Q: What is the target, and where does the binder sit?

A: The target is a bacterial protein containing a PEP-CTERM protein-sorting domain. A 69-residue minibinder lays two helices against a patch of its strands and loops that mixes aromatic and polar groups.

Q: Here is the target sequence: MKAKQAFAAIALAGACATSQAWADIVWNWSYSGTGIQASGTLTTEDADADGFHLITAISGARNGDQITGLYPTGSAIPGNEPFALDNLIRFGPQGQITVHGFGFTTAAGGYANPFYADFFNPAIYMEVFTTAASYEELPITFTASVVPEPASILLLLAALGAAGWAGAGRRRGEHTPA

And here is the starting binder: DEEEEMLEQARALFERLRREAETADAEHKAFIKGRLENMLKQLEKDGDLGNPEVQELIDSIEDLIEELD

This is the structural model for those sequences.
Amino acid sequence: MKAKQAFAAIALAGACATSQAWADIVWNWSYSGTGIQASGTLTTEDADADGFHLITAISGARNGDQITGLYPTGSAIPGNEPFALDNLIRFGPQGQITVHGFGFTTAAGGYANPFYADFFNPAIYMEVFTTAASYEELPITFTASVVPEPASILLLLAALGAAGWAGAGRRRGEHTPA
Amino acid sequence: DEEEEMLEQARALFERLRREAETADAEHKAFIKGRLENMLKQLEKDGDLGNPEVQELIDSIEDLIEELD
Repeated sequence: MKAKQAFAAIALAGACATSQAWADIVWNWSYSGTGIQASGTLTTEDADADGFHLITAISGARNGDQITGLYPTGSAIPGNEPFALDNLIRFGPQGQITVHGFGFTTAAGGYANPFYADFFNPAIYMEVFTTAASYEELPITFTASVVPEPASILLLLAALGAAGWAGAGRRRGEHTPA
Repeated sequence: DEEEEMLEQARALFERLRREAETADAEHKAFIKGRLENMLKQLEKDGDLGNPEVQELIDSIEDLIEELD
């Protein structure tokens, strides 16, 4: 009985570890400014050594215009050459994106590159937005936060339940006489 | 008027960049200069170059870029 209970706890812990290894991180993001409203979700890898997460996918809308894709890392959106974007985002109260920022395309033919203009004092967020016919570079307010993955929450709750149960009576007669 | 809005936006950005350049360190001056150079490119591409107000802004941007060199 003791060996079978320990084996079940180990298998559950192993399942939780494997689910962490593949999970993308989903964020809610939004920004606004004069004539600007954009929001949606984005997906990132795990953080790098500096706490930045690489954006790998984005969805949402800007001014009601649907986002069609992430702009490639290391490229400048049309009209913002040579300012290559890095598609990095982090937690924190300030500078959640870099001076290079991230980028996306829209269905109506727009290109957006929000960034953190840390060369101002105080630093502010800005957006470069271009179309074939126009160029805008305006201040914005930017926020983003991580959305917990539902499957990860369920696995975490299962792991906490198994660890609590195993820790409380694993070796001392977890086989309750009741 | 889209062209008038673009000019107002460009002027506001220029004034913010000019003010910041007064106290910026070398790294920040390089970013400011780069933003000014892109603004100049966009005005020359898409601006109404026959408009004296657009030309005045272009001249002001060019002068500031030269000061930052």

What kind of evidence is there?

A: All structures and effects on binding come from computation, not measurement. Each variant is built on the incumbent, the best design so far, and compared with it. Substitutions are always in the binder.

Q: What do R16M and K41R do?

A: R16, on the first helix, rests against the target's F120 and I124, while K41, on the second, grazes its E81. The pair is expected to enhance affinity and gives the new incumbent. M16 keeps the F120 contact, and R41 hydrogen-bonds to the backbone of E81. Methionine may suit an aromatic neighbour and arginine reaches farther than lysine, but their contributions cannot be separated.

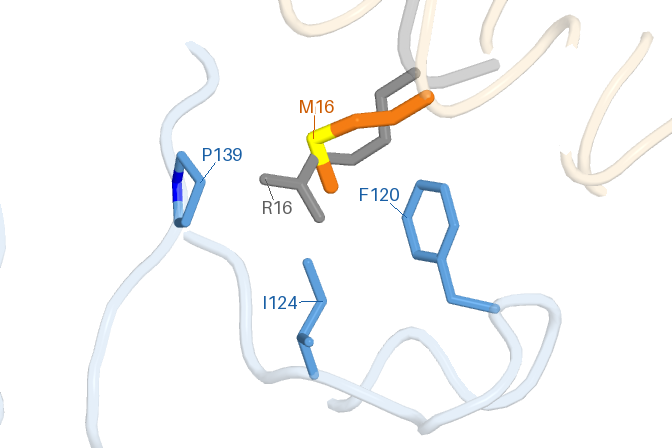
R16M is shown with target F120, I124 and P139, with the old side chain gray, the new one orange and target residues blue. The close-ups each come from a single predicted structure, whose polar contacts are dashed; the discussion ignores those that don't recur across predictions.

Q: What about L13H with E20Y?

A: L13 lies against target E137. E20 touches target F120 and N121, hydrogen-bonding to the latter's backbone. This variant is expected to reduce affinity sharply and is dropped. It cannot be placed reliably on the target, so there are no new contacts to explain the loss.

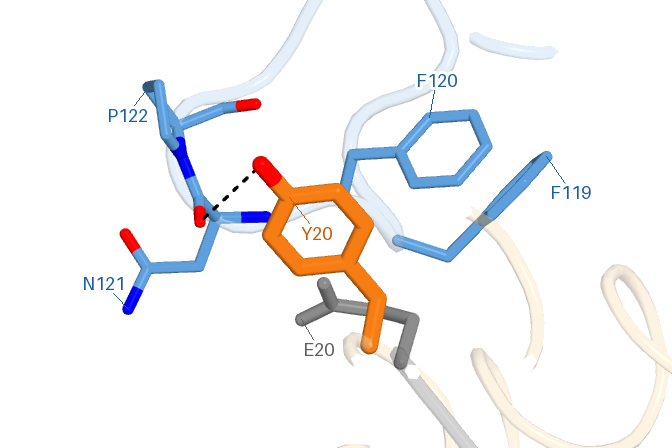
E20Y is shown with target F119, F120, N121 and P122.

Q: How do F31Y and Q42Y fare?

A: F31 sits against the target's V99, H100 and F119. Q42 hydrogen-bonds to the backbone of target G79 and leans on Y135. Affinity is expected to stay about the same, so the incumbent remains. Y31 meets target F83, V99 and F119, and Y42 meets S134 and Y135. Meanwhile, binder L17 loses F119, and binder N38 loses its bonds to G79 and Y135. The new packing may offset those losses.

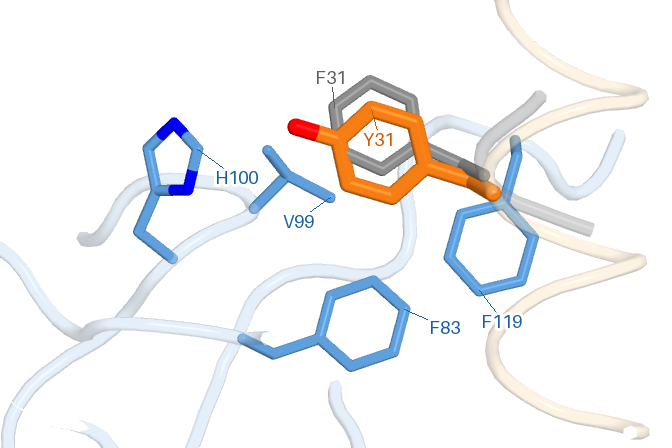
F31Y is shown among target F83, V99, H100 and F119.

Q: And if F31Y comes with Q42D?

A: Again this replaces the ring beside target V99, H100 and F119 and the amide beside G79 and Y135. No real change in affinity is expected, and neither substitution is kept. Y31 packs as before, D42 touches only Y135, and the same L17 and N38 contacts disappear. Q42's hydrogen bond therefore seems dispensable, at least alongside Y31.

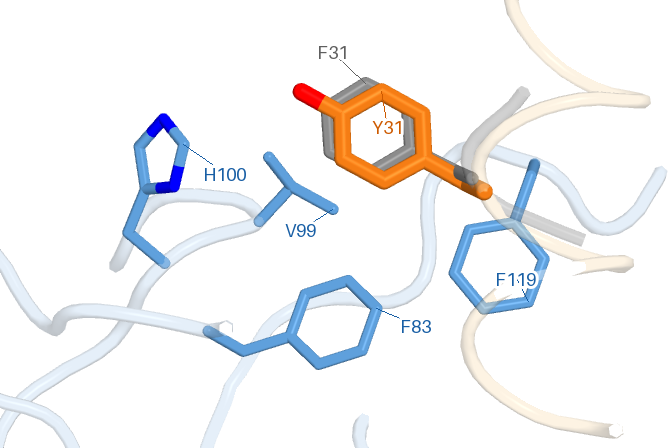
This variant's F31Y appears beside target F83, V99, H100 and F119.

Q: What happens with L13V, F31W and Q42M?

A: L13 contacts target E137, F31 contacts V99, H100 and F119, and Q42 contacts G79 and Y135. The three together are expected to reduce affinity greatly, and the incumbent stands. No dependable bound arrangement emerges. Valine's poorer fit to helices or tryptophan's bulk could be responsible, but neither is isolated.

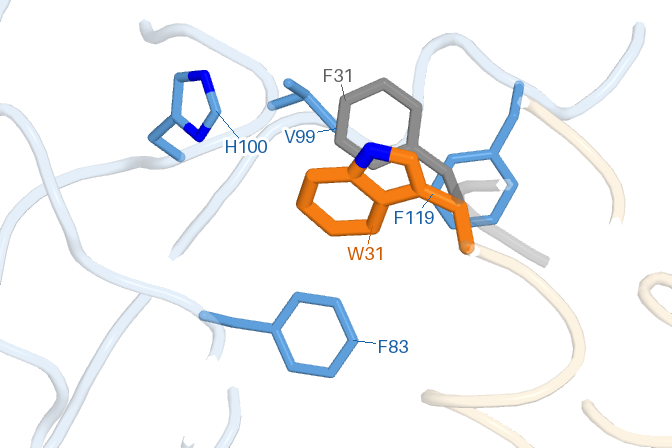
F31W is drawn with target F83, V99, H100 and F119.

Q: What about F31L with Q42M?

A: The starting contacts are again F31's with target V99, H100 and F119, and Q42's with G79 and Y135. Expected affinity is essentially unchanged, so the incumbent stays. L31 touches target F83 and F119, and M42 touches Y135. Binder R35 gains target F115, while binder N38 and R41 lose their bonds to the target backbone. Position 31 apparently does not require a ring.

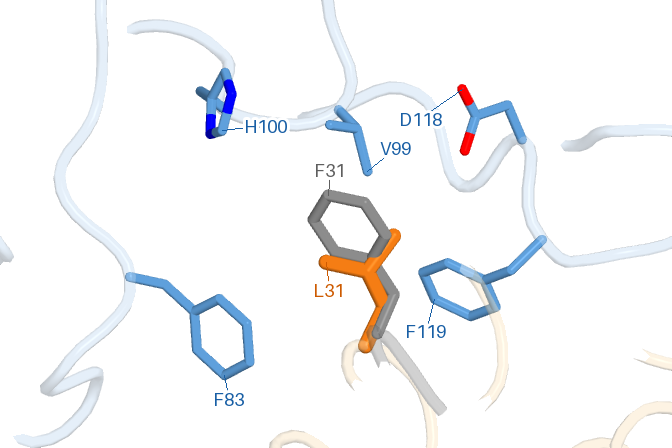
F31L is shown with target F83, V99, H100, D118 and F119.

Q: What do H28K and F31I bring?

A: H28 and F31 both lean on target F119, with F31 also reaching V99 and H100. The pair is expected to reduce affinity and is set aside. K28 and I31 each touch only F119, and binder I32 loses its contact with that ring. Looser packing there may be the cost, though either substitution could cause it.

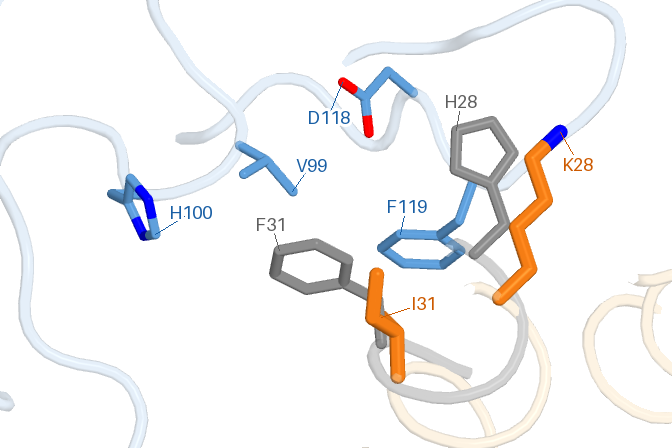
F31I and H28K appear with target V99, H100, D118 and F119.

Q: How about E5K with R35W?

A: E5 has no lasting contact with the target. R35 hydrogen-bonds to target N80 and Y135, lies against F83 and F119, and forms a salt bridge with E137. A large reduction in affinity is expected, so the variant is discarded. Its placement is too uncertain to read contacts from. Losing R35 is the likelier cause, since tryptophan lacks arginine's charge and its several hydrogen-bond donors.

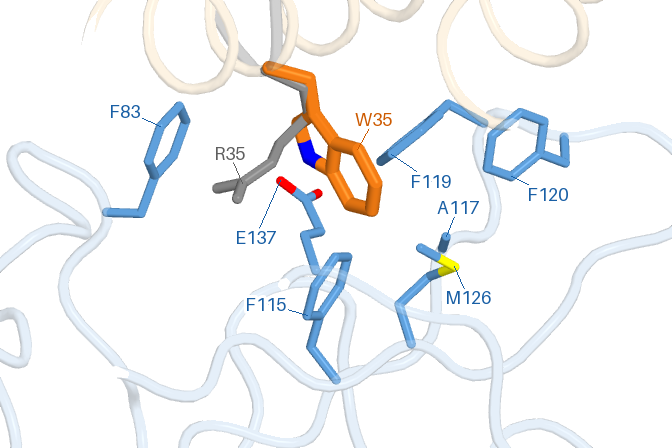
R35W, overlaid on the earlier design's pose, is shown with target residues including F83, F115, F119 and E137.

Q: What follows from N38A and Q42V?

A: N38 hydrogen-bonds to the target's N80, Y135 and G79 backbone, and touches F83. Q42 also engages G79 and Y135. These substitutions are expected to reduce affinity steeply and are not kept. A38 only brushes Y135, and V42 rests against it. Earlier variants shed some of these bonds harmlessly, so the trouble may be losing them all, along with N38's packing.

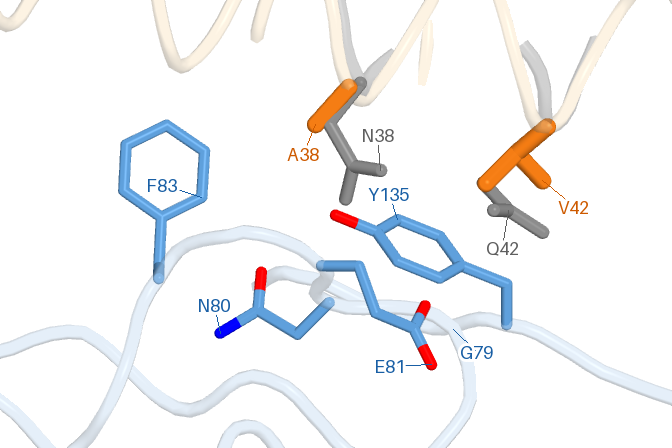
N38A and Q42V are shown with target G79, N80, E81, F83 and Y135.

Q: And Q9N with E20N?

A: Q9 touches target L138, while E20 touches F120 and N121 and bonds to the N121 backbone. This variant is expected to enhance affinity and becomes the incumbent. N9 still meets L138, and N20 retains F120 and the backbone bond. Such similar contacts do not explain the gain, although removing a negative charge near an acidic site might help.

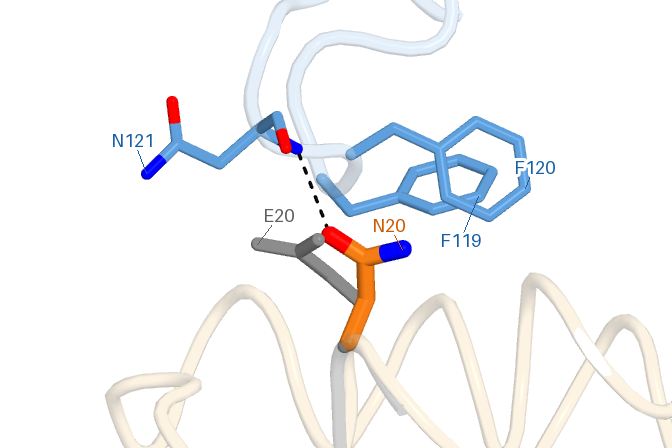
E20N is drawn beside target F119, F120 and N121.

Q: What is the effect of L17Y and I32V?

A: L17 nestles against target F119 and F120, and I32 against F119. The pair is expected to reduce affinity greatly, leaving the incumbent in place. Both new residues keep those partners, and Y17 adds packing and a hydrogen bond with target E137. Binder F31 gains target F83, but binder R35 loses F119. Tyrosine may crowd the arginine, or valine may fill its space less well. An added hydrogen bond need not mean a net gain.

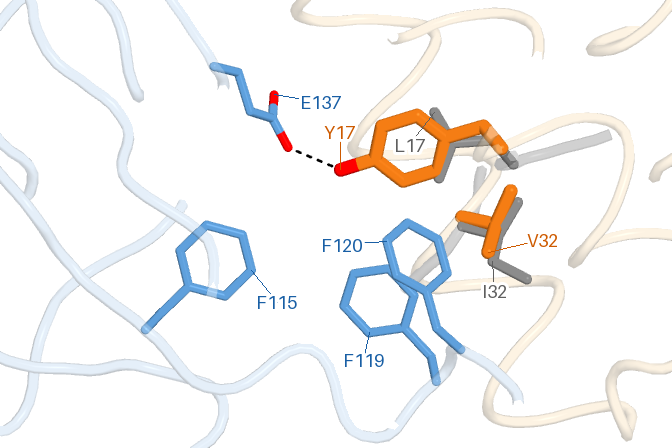
L17Y and I32V appear with target F115, F119, F120 and E137.

Q: How do M6F, F31I and D46F fare?

A: M6 makes no consistent contact, F31 touches target V99, H100 and F119, and D46 just skims A133. The trio is expected to enhance affinity, and all three are carried forward. F46 lies across target A133, S134 and Y135, F6 grazes Y135, and I31 keeps only F119. Binder N38 loses its bond to target N80. Trading a carboxylate for a ring at 46 plausibly adds useful buried surface, but no variant tests that alone.

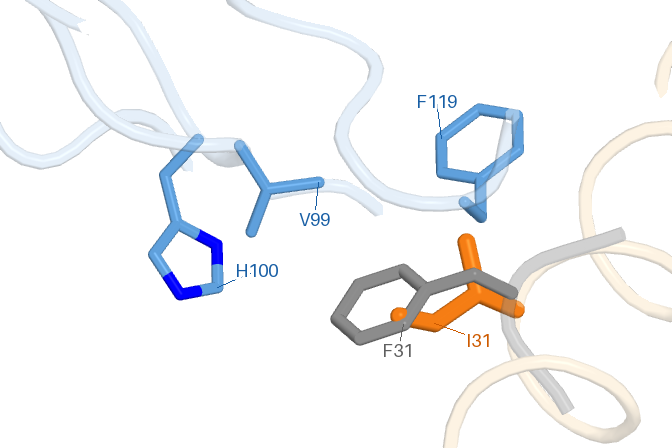
F31I is shown beside target V99, H100 and F119.

Q: What about L13Q, N20E and H28G?

A: L13 rests on target E137, N20 engages F120 and the N121 backbone, and H28 touches F119. Together they are expected to reduce affinity sharply, so the incumbent holds. Q13 stays against E137 and adds a hydrogen bond. E20 keeps the backbone bond and touches F119, F120 and N121. G28 has no stable contact, and binder L17 loses F119. Less cover for that ring, glycine's weakening of the helix and the restored charge could all contribute.

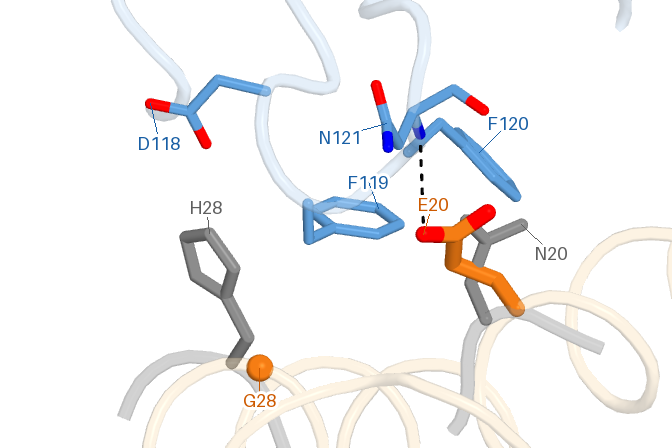
N20E and H28G are drawn with target D118, F119, F120 and N121.

Q: What do F6I and N20W do?

A: F6 lightly touches target Y135, and N20 contacts F120 while bonding to the N121 backbone. The variant is expected to reduce affinity and is not adopted. I6 finds no regular partner, and W20 lies against F120 and N121 without the hydrogen bond. Bulk may be a poor replacement for that bond, though losing F6 could also matter.

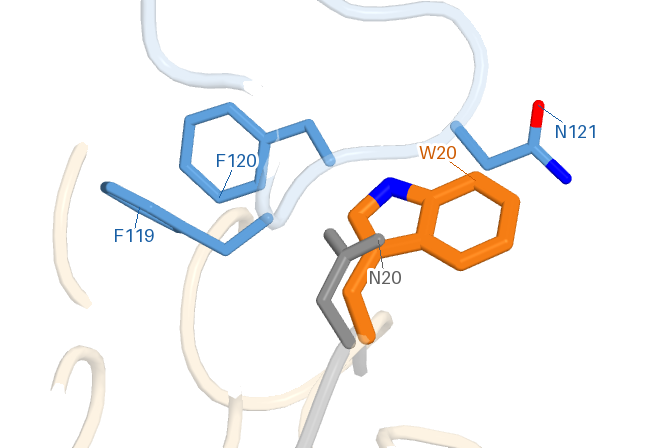
N20W is shown with target F119, F120 and N121.

Q: And R35F with R41Y?

A: R35 bonds to target N80 and Y135, pairs with E137 and touches F83 and F119. R41 bonds to the backbone of target E81. Replacing both is expected to reduce affinity greatly, and the incumbent remains. F35 packs among target F83, F115, F119 and E137 without polar bonds, and Y41 makes no lasting contact. Binder N38 gains F83 but loses its bond to G79. Aromatic packing apparently cannot make up for the arginines' polar links.

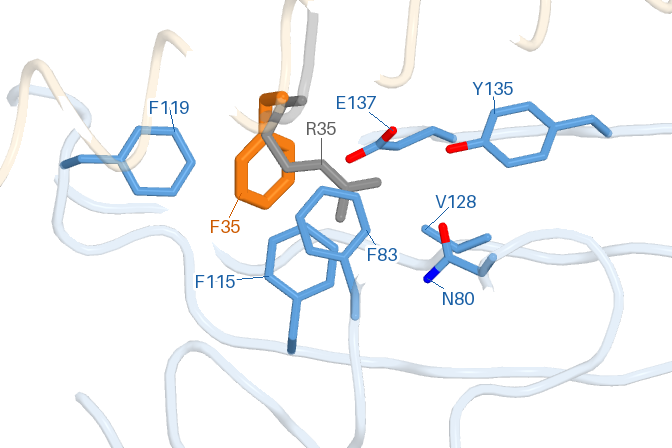
R35F appears with target residues including N80, F83, F119, Y135 and E137.

Q: Which design is best overall?

A: The one carrying M6F, Q9N, R16M, E20N, F31I, K41R and D46F. Together these are expected to enhance affinity greatly over the start, and the interface is modelled with confidence.

Its sequence is: DEEEEFLENARALFEMLRRNAETADAEHKAIIKGRLENMLRQLEKFGDLGNPEVQELIDSIEDLIEELD

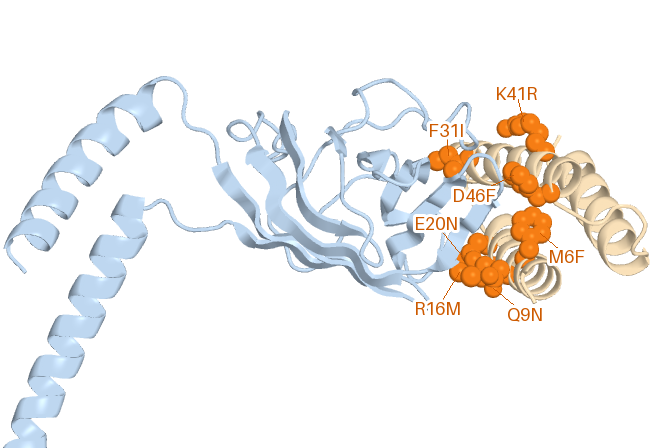
The whole final complex is shown with the target pale blue, the binder pale orange and side chains that differ from the start as orange spheres.

Q: What does this target want from a binder?

A: The predictions favor hydrophobic cover for the target's F119 and F120 beside a polar network, though grouped substitutions leave individual roles inferred. Binder M16, L17, H28, I31 and I32 supply the cover, with L13 against target E137. Binder R35 anchors the network by linking target N80, Y135 and E137, while N20, N38 and R41 bond to loop backbones. A ring at binder position 46 extends the packing over target A133 to Y135. Positions 31 and 42 look more permissive: the first accepts several hydrophobic or aromatic side chains, and the second accepts polar and nonpolar ones.

The predictions disfavor variants that put an aromatic residue at binder position 17, 20 or 35, replace L13 or H28, or remove the amides at 38 and 42 together.